# Side-chain changes in a minibinder against a DUF2505 family protein

The target was a DUF2505 family protein from Halieaceae. Its binding site was a largely hydrophobic surface assembled from helices, strands and loops.

Target sequence: MTIEYALEHPAERVYALLTDKTFLAERIEAVGEDPPTIKISKKGGKVEIELQRAARRDLPKVAAKLIGSVQNFTMKESWEPDGDGWSGSYLIEFDGVPGHVAADFDLYPTDDGCVYSITHKPRVTVPVIGKTLEKILASQVEDGCDAEIDYLVEALG

Starting minibinder, 64 residues: MDFFDESESSSEREELVEAQLYRLIRYYRRRLEENPGDERVRYILEELIKGLVLFLIVRHIFGN

Folding the sequences together gives this model.
């Protein structure tokens, strides 16, 4: 479940973009979402990020009747210095549905750039099929992480 | 059980899980229609529908 990305850019440049409000907003809007609300707090070398996001979907009638047509979700991230790099975690919570996606990550320098290492920990509490859903969510989140890193690499130039 | 073949694409696995979700929802809807007062069945059905929403949200945000 751990994925490592070797990037040909200094860890400091990667960190700067990943903790930059404008970059985060642009990447979120690039996947078709409305503009997010982003709060960033920096204190004592630690960075706390809170993103309020919303997705619009055509849901089956049974789901729309129960949940509504706009899904809000919150992502909270933390970063702190760790050796010559950074480590952190994030949590994505989805309003009104029984699941979340947690992750732990590290960003550390190498001779040729840096490595971003991340482990996703999805949790689904749906009866009967929860473990099956967790496996597919892990795959979906990993695919999404690949795309997010691709966007980052393009932005780094 | 629900074992994924290692050679299956991500898209194929998603389709299998989505189909399984719809089958479960249909099953519990039928049971609830047969006994509308069954609160355990109602709970399971509602949670399965929420699970479908979660699946669709994550696919939209993270997948193609």
């Amino acid at each position: 479940m751990t994925i490592e990305y070797a990037l040909e850019h200094p860890a400091e440049r990667v960190y700067a973009l990943l903790t930059d409000k404008t970059f985060l907003a642009e990447r979120i809007e690039a996947v078709g979402e409305d503009p997010p609300t982003i709060k960033i707090s920096k204190k004592g070398g630690k960075v706390e990020i809170e993103l309020q996001r919303a997705a619009r979907r055509d849901l089956p009638k049974v789901a729309a009747k129960l949940i509504g047509s706009v899904q809000n979700f919150t992502m909270k991230e933390s970063w702190e210095p760790d050796g010559d790099g950074w480590s952190g975690s994030y949590l994505i919570e989805f309003d009104g549905v029984p699941g979340h996606v947690a992750a732990d990550f590290d960003l550390y320098p190498t001779d040729d750039g840096c490595v971003y290492s991340i482990t996703h920990k999805p949790r689904v509490t749906v009866p009967v099929i929860g473990k099956t859903l967790e496996k597919i969510l892990a795959s979906q989140v990993e695919d999404g992480c690949d795309a997010e890193i691709d966007y980052l690499v393009e932005a780094l130039g | 059980m629900d074992f994924f073949d290692e050679s299956e694409s991500s898209s194929e696995r998603e389709e299998l899980v989505e189909a399984q979700l719809y089958r479960l929802i249909r099953y519990y809807r039928r049971r609830l229609e047969e006994n509308p007062g069954d609160e355990r069945v109602r709970y399971i059905l509602e949670e399965l529908i929420k699970g479908l929403v979660l699946f669709l949200i994550v696919r939209h945000i993270f997948g193609n």

The binder's third helix ran from target Pro127 and Leu66, past Phe94 and Leu137, to Ile92 and Gly144. Its second helix lay against target Val128, Ile129, Leu133, Ile136 and Gln140. All structures and effects on binding described here came from computation rather than experiment. Each candidate was made from the current lead, initially the starting design, and compared with it.

## 1. Positions 46 and 47

With Glu46 to Tyr and Glu47 to Leu introduced, predicted affinity fell. The glutamates had rested against target Leu66 and Pro127, respectively. Hydrophobic replacements might seem suited to such neighbours, but no reliable pose emerged to explain the loss.

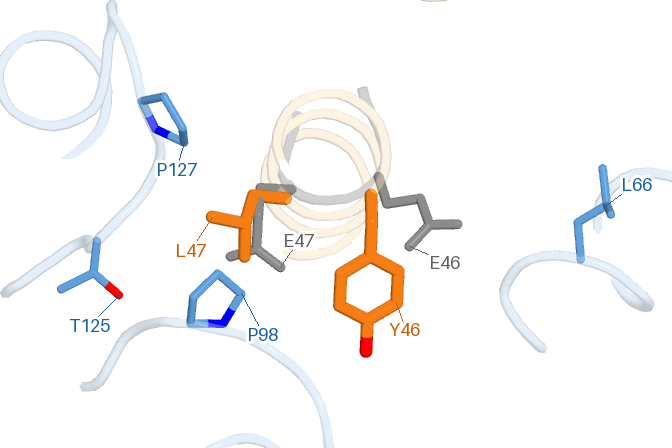
Glu46 to Tyr and Glu47 to Leu, with old side chains gray, new ones orange, and target residues, including Leu66 and Pro127, blue. Only one of the repeated predictions is pictured each time, with dashes for its possible hydrogen bonds; the description keeps to bonds found in a majority of the models.

## 2. Positions 20 and 48

The candidate carrying Gln20 to Asn and Leu48 to Phe was predicted to bind less favorably than the current lead. The original residues had touched target Ile129 and Val126. A shorter amide or bulkier ring may have fitted this loop poorly, although the new arrangement was uncertain.

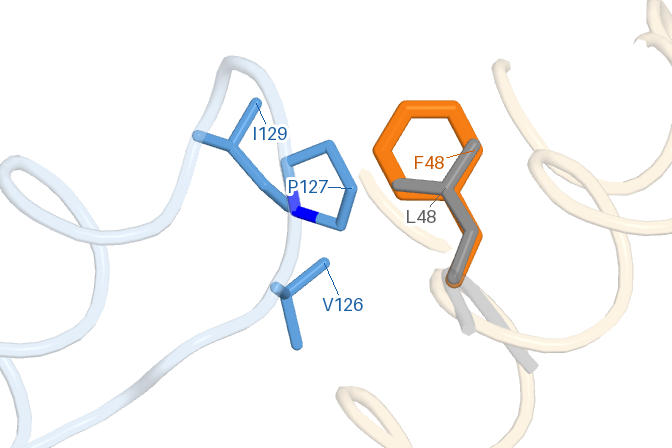
Leu48 to Phe beside target Val126, Pro127 and Ile129.

## 3. Positions 44 and 48

Changing Ile44 to Leu and Leu48 to Met left predicted binding about the same, and neither was retained. Leu44 still met target Pro127, while Met48 reached beyond target Val126 to Pro127 and Ile129. The loop apparently tolerated similar hydrophobic residues without rewarding the extra contact.

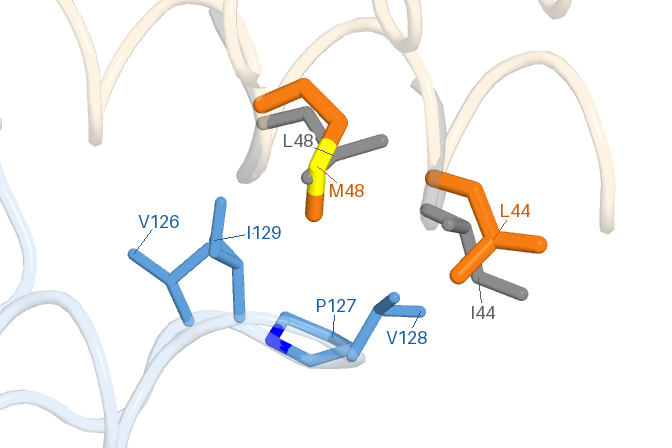
Ile44 to Leu and Leu48 to Met along target Val126 through Ile129.

## 4. Positions 52 and 62

Predicted affinity for the candidate with Leu52 to Ala and Phe62 to Trp dropped sharply. Leu52 had only grazed target Pro60, whereas Phe62 had nestled against target Ile92, Val141 and Gly144, hydrogen-bonding to the last through their backbones. The larger indole may not have fitted, but the complex could not be modelled confidently.

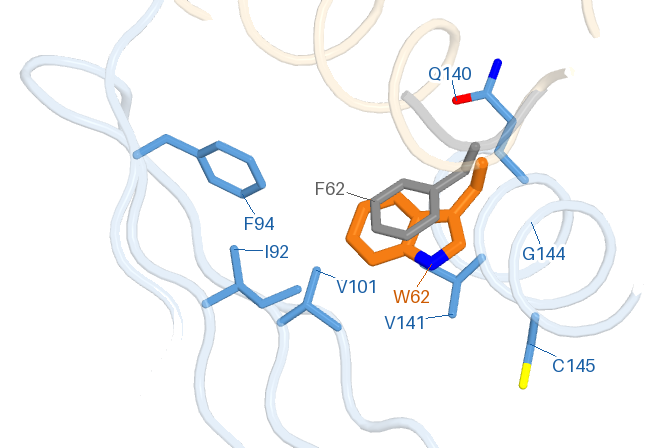
Phe62 to Trp among target Ile92, Phe94, Val141 and Gly144.

## 5. Positions 21 and 62

Leu21 to Tyr with Phe62 to Arg was predicted to disfavor complex formation strongly. Leu21 had lain against target Ile129 and Leu133, so both changes brought polar groups to hydrophobic contacts. Burying a hydroxyl or a charge is costly, a plausible explanation in the absence of a dependable pose.

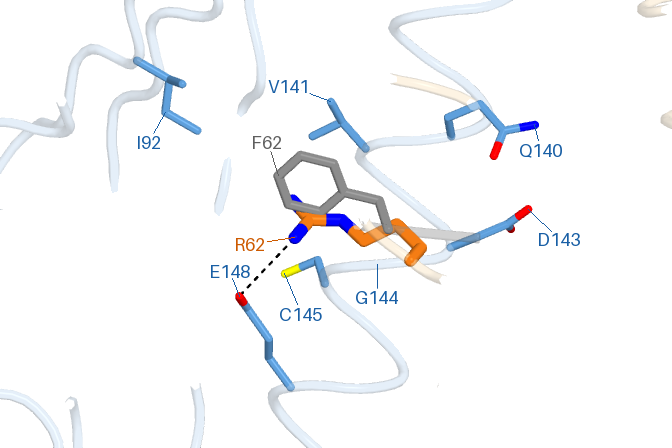
Phe62 to Arg near target Ile92, Val141, Asp143 and Gly144.

## 6. Positions 17 and 51

With Val17 to Met and Gly51 to Val introduced, computed affinity held steady, and the current lead stayed. Met17 kept target Ile136 and added Lys135, while Val51 settled against target Pro98 and Leu133. Binder Leu21 and Leu24 lost contact with target Ile129, perhaps offsetting those gains.

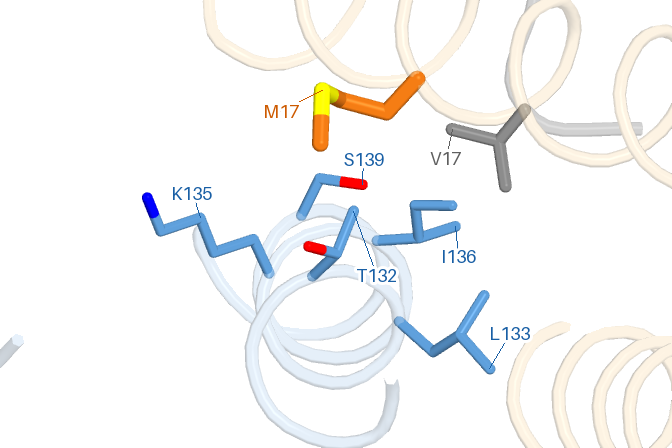
Val17 to Met beside target Thr132, Lys135 and Ile136.

## 7. Positions 2 and 21

The candidate with Asp2 to Asn and Leu21 to Glu was predicted to bind far less favorably. Asp2, in a loop, had made no lasting target contact. Although the binder's placement was unresolved, the likelier cause was a carboxylate facing hydrophobic target Ile129 and Leu133.

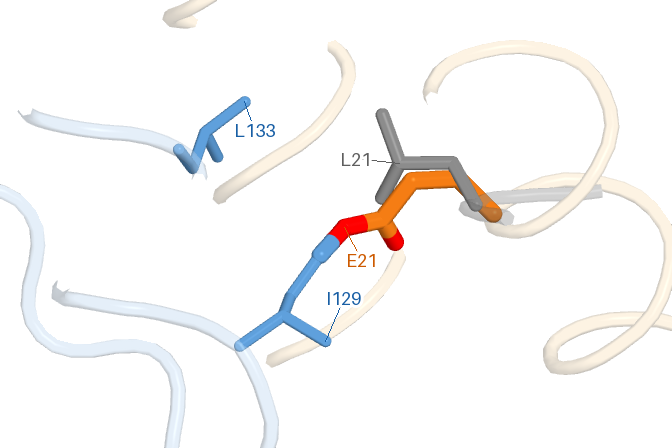
Leu21 to Glu opposite target Ile129 and Leu133.

## 8. Positions 21 and 62

Changing Leu21 to Ile and Phe62 to Thr gave a much weaker predicted binder, with no trustworthy pose. Threonine probably could not replace the ring against target Ile92 and Val141, and isoleucine's different branching may also have disturbed packing at target Leu133.

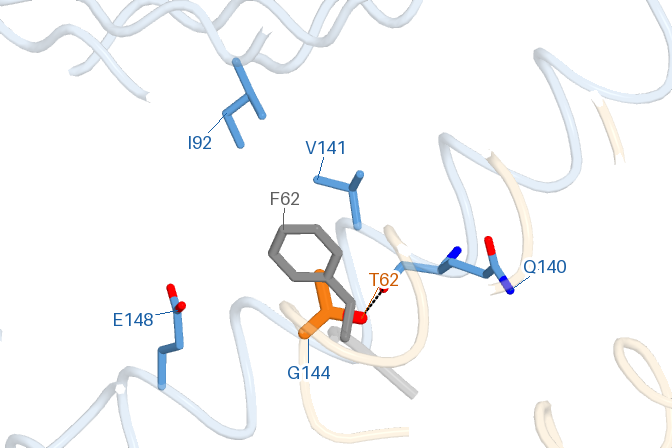
Phe62 to Thr near target Ile92, Val141 and Gly144.

## 9. Positions 55 and 61

Predicted affinity for Phe55 to Gln with Ile61 to Tyr went down steeply. Phe55 had covered target Leu133 and Ile136, and Ile61 had met target Phe73. Lost hydrophobic packing or crowding by tyrosine could each have contributed; the new contacts could not be established.

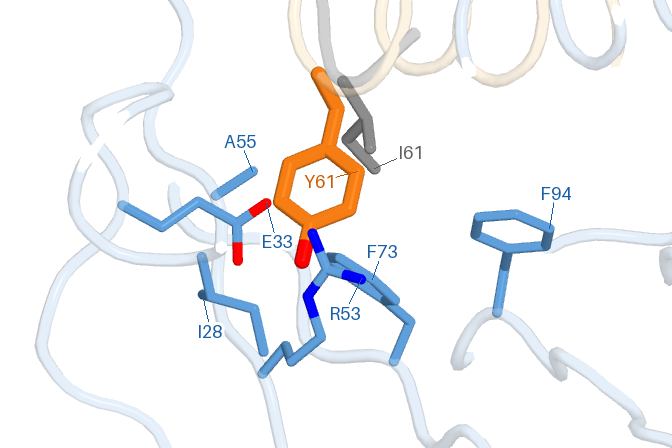
Ile61 to Tyr, laid onto the earlier design's pose, near target Glu33, Phe73 and Phe94.

## 10. Positions 44 and 47

Ile44 to Asn with Glu47 to Lys was expected to disfavor complex formation. Both original residues had leaned on target Pro127. Its nonpolar ring offers little to an amide or a positive charge, though no reliable structure supported that reading.

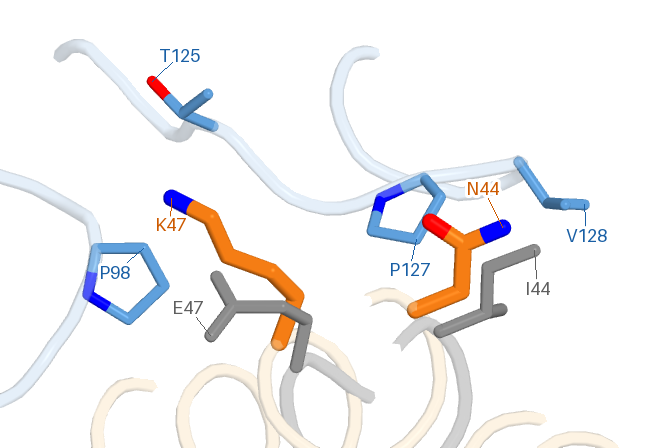
Ile44 to Asn and Glu47 to Lys around target Pro98 and Pro127.

## 11. Positions 54 and 55

With Leu54 to Met and Phe55 to Ser introduced, predicted affinity fell greatly and the pose became uncertain. Leu54 had sat among target Phe94, Val97, Val124 and Leu137. Reshaping that contact while making its neighbour small and polar probably undermined the hydrophobic centre of the interface.

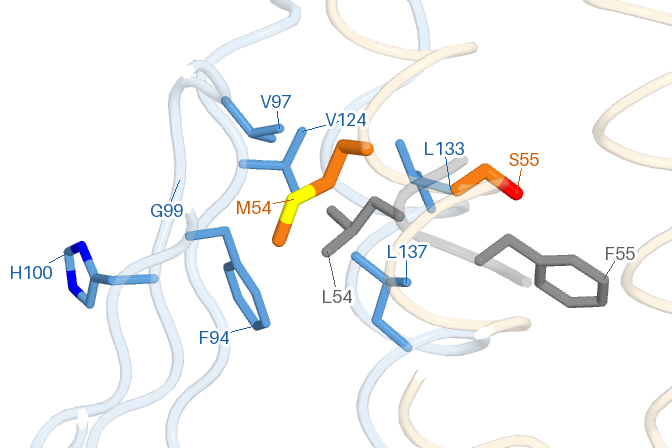
Leu54 to Met and Phe55 to Ser among target Phe94, Val97, Leu133 and Leu137.

## 12. Positions 46 and 56

The candidate with Glu46 to Leu and Leu56 to Glu was computed to bind less favorably. Glu46 had contacted target Leu66, while Leu56 had brushed target Arg57, Leu59 and Pro60. Glutamate might have paired with that arginine, but without a well-defined pose the loss remained unexplained.

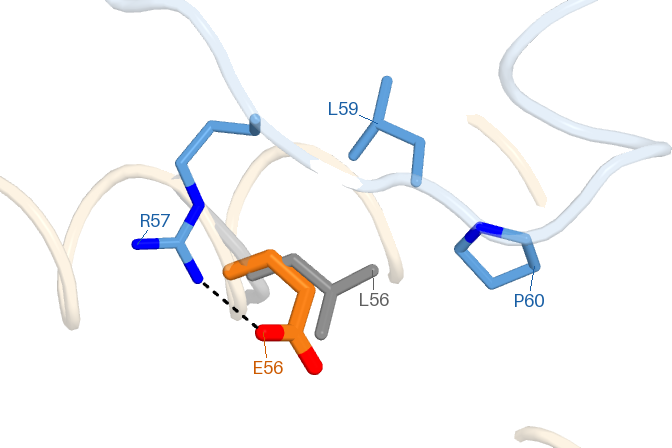
Leu56 to Glu beside target Arg57, Leu59 and Pro60.

## 13. Positions 47 and 48

Changing Glu47 to Met and Leu48 to Ile gave a much stronger predicted binder, which replaced the starting design as the current lead. Met47 spanned target Pro98 and Pro127, while Ile48 only skimmed target Val126 and Pro127. Elsewhere, binder Ile57 reached target Phe73, and binder His60 hydrogen-bonded to target Glu33. A long, flexible, nonpolar chain may have suited the two prolines. Leucine at position 47 had accompanied a loss, however, and neither change was tested alone.

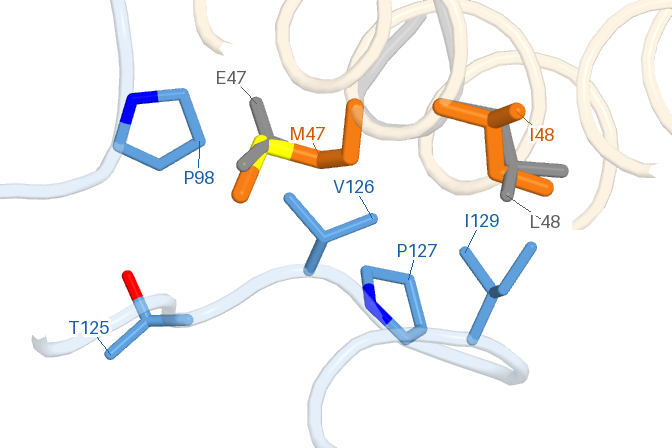
Glu47 to Met and Leu48 to Ile beside target Pro98, Val126 and Pro127.

## 14. Positions 53 and 55

Predicted affinity for Val53 to Ala with Phe55 to Ile went up, and both changes were carried forward. Ala53 kept target Ile67 but lost Val97. Ile55 gave up target Leu133, retained Ile136 and formed a backbone hydrogen bond to Gln140. Binder Val17 and Leu56 gained target Thr132 and Leu59, respectively, suggesting that smaller, still nonpolar residues let the helices settle differently.

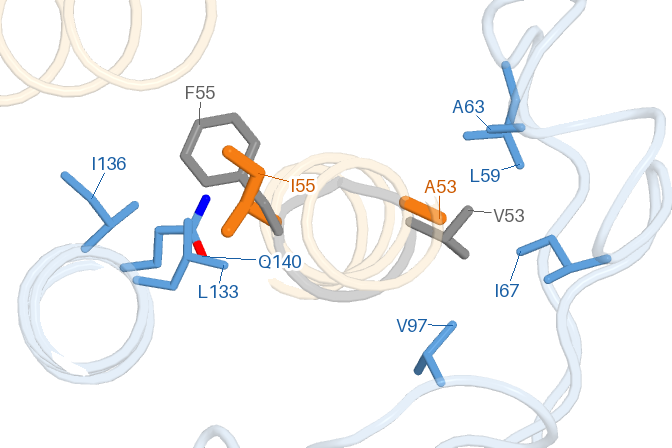
Val53 to Ala and Phe55 to Ile near target Ile67, Ile136 and Gln140.

## 15. Positions 14 and 24

Glu14 to Ser with Leu24 to Tyr was predicted to disfavor complex formation markedly. Tyr24 preserved the contacts with target Val128 and Ile129. The short Ser14, however, lost glutamate's packing and hydrogen bond with target Gln140 and scarcely reached Ile136, making it the more plausible cause.

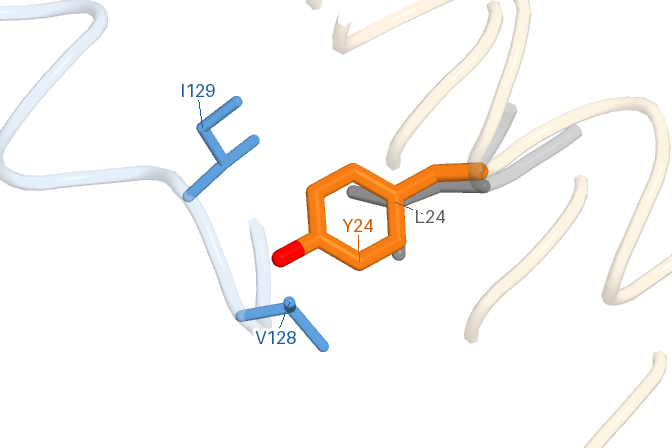
Leu24 to Tyr beside target Val128 and Ile129.

## 16. Positions 10 and 58

With Ser10 to Lys and Val58 to Gly introduced, computed affinity was essentially unchanged, so the current lead stood. Lys10 turned a marginal contact with target Asp143 into a salt bridge. Gly58 surrendered valine's packing against target Phe94, Leu137 and Gln140, but binder Phe62 now reached that phenylalanine, possibly compensating.

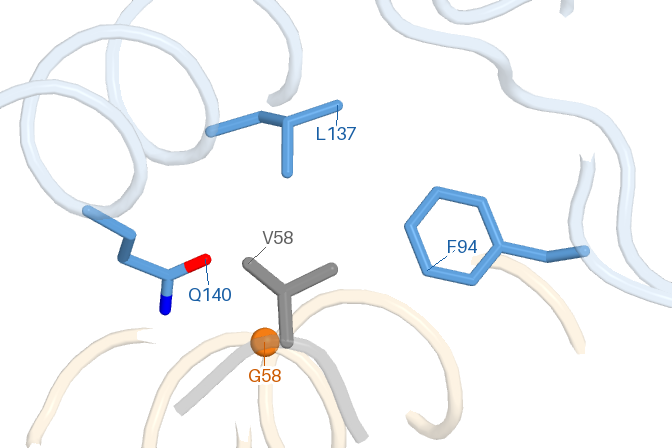
Val58 to Gly opposite target Phe94, Leu137 and Gln140.

## 17. Positions 58 and 60

The candidate with Val58 to Gly and His60 to Ala was predicted to bind more favorably and became the current lead. Gly58 again shed valine's contacts as binder Phe62 gained target Phe94. Ala60 stayed against target Arg57 but lost the backbone hydrogen bond to it. Less bulk may have eased the fit of the helix end, although the contacts alone did not explain the gain.

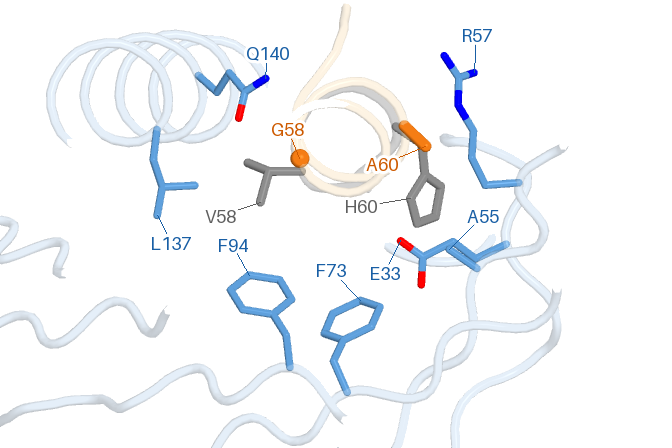
Val58 to Gly and His60 to Ala near target Arg57, Phe94 and Gln140.

## The final design and the target's preferences

Candidate 17 was the best overall, with a confidently modelled interface and far better predicted binding than the start. It carried Met47, Ile48, Ala53, Ile55, Gly58 and Ala60.

Final sequence: MDFFDESESSSEREELVEAQLYRLIRYYRRRLEENPGDERVRYILEMIIKGLALILIGRAIFGN

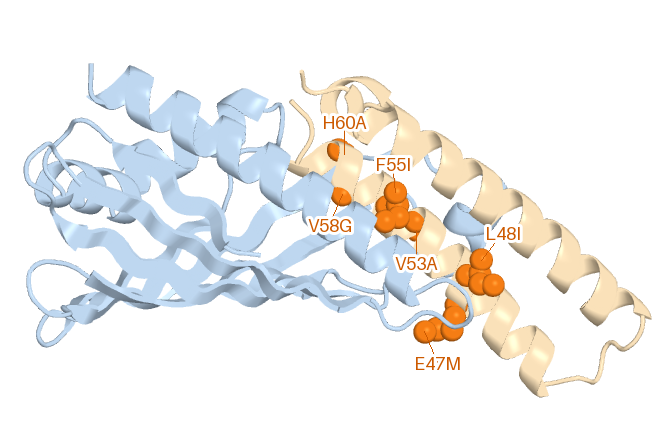
The final complex, with the target pale blue, the binder pale orange and side chains that differ from the start as orange spheres.

The predictions favored a largely nonpolar face on the binder's third helix, with Leu54 and Ile61 against target Phe94, Phe62 against target Val141 and Gly144, and a flexible methionine at 47 between target Pro98 and Pro127. Position 55 appeared to need hydrophobicity but not a ring, and small residues suited 53, 58 and 60 in the combinations tried. On the second helix, the predictions favored keeping Leu21 against target Ile129 and Leu133, and Glu14 within hydrogen-bonding reach of target Gln140.

Because changes came in pairs, these preferences remained inferences. The predictions argued against polar residues at binder positions 21 and 55, shortening Glu14, and exchanging Phe62 for a larger, charged or small polar residue. Added contacts, even a salt bridge, did not guarantee better predicted binding; the overall fit of the nonpolar face seemed to matter more.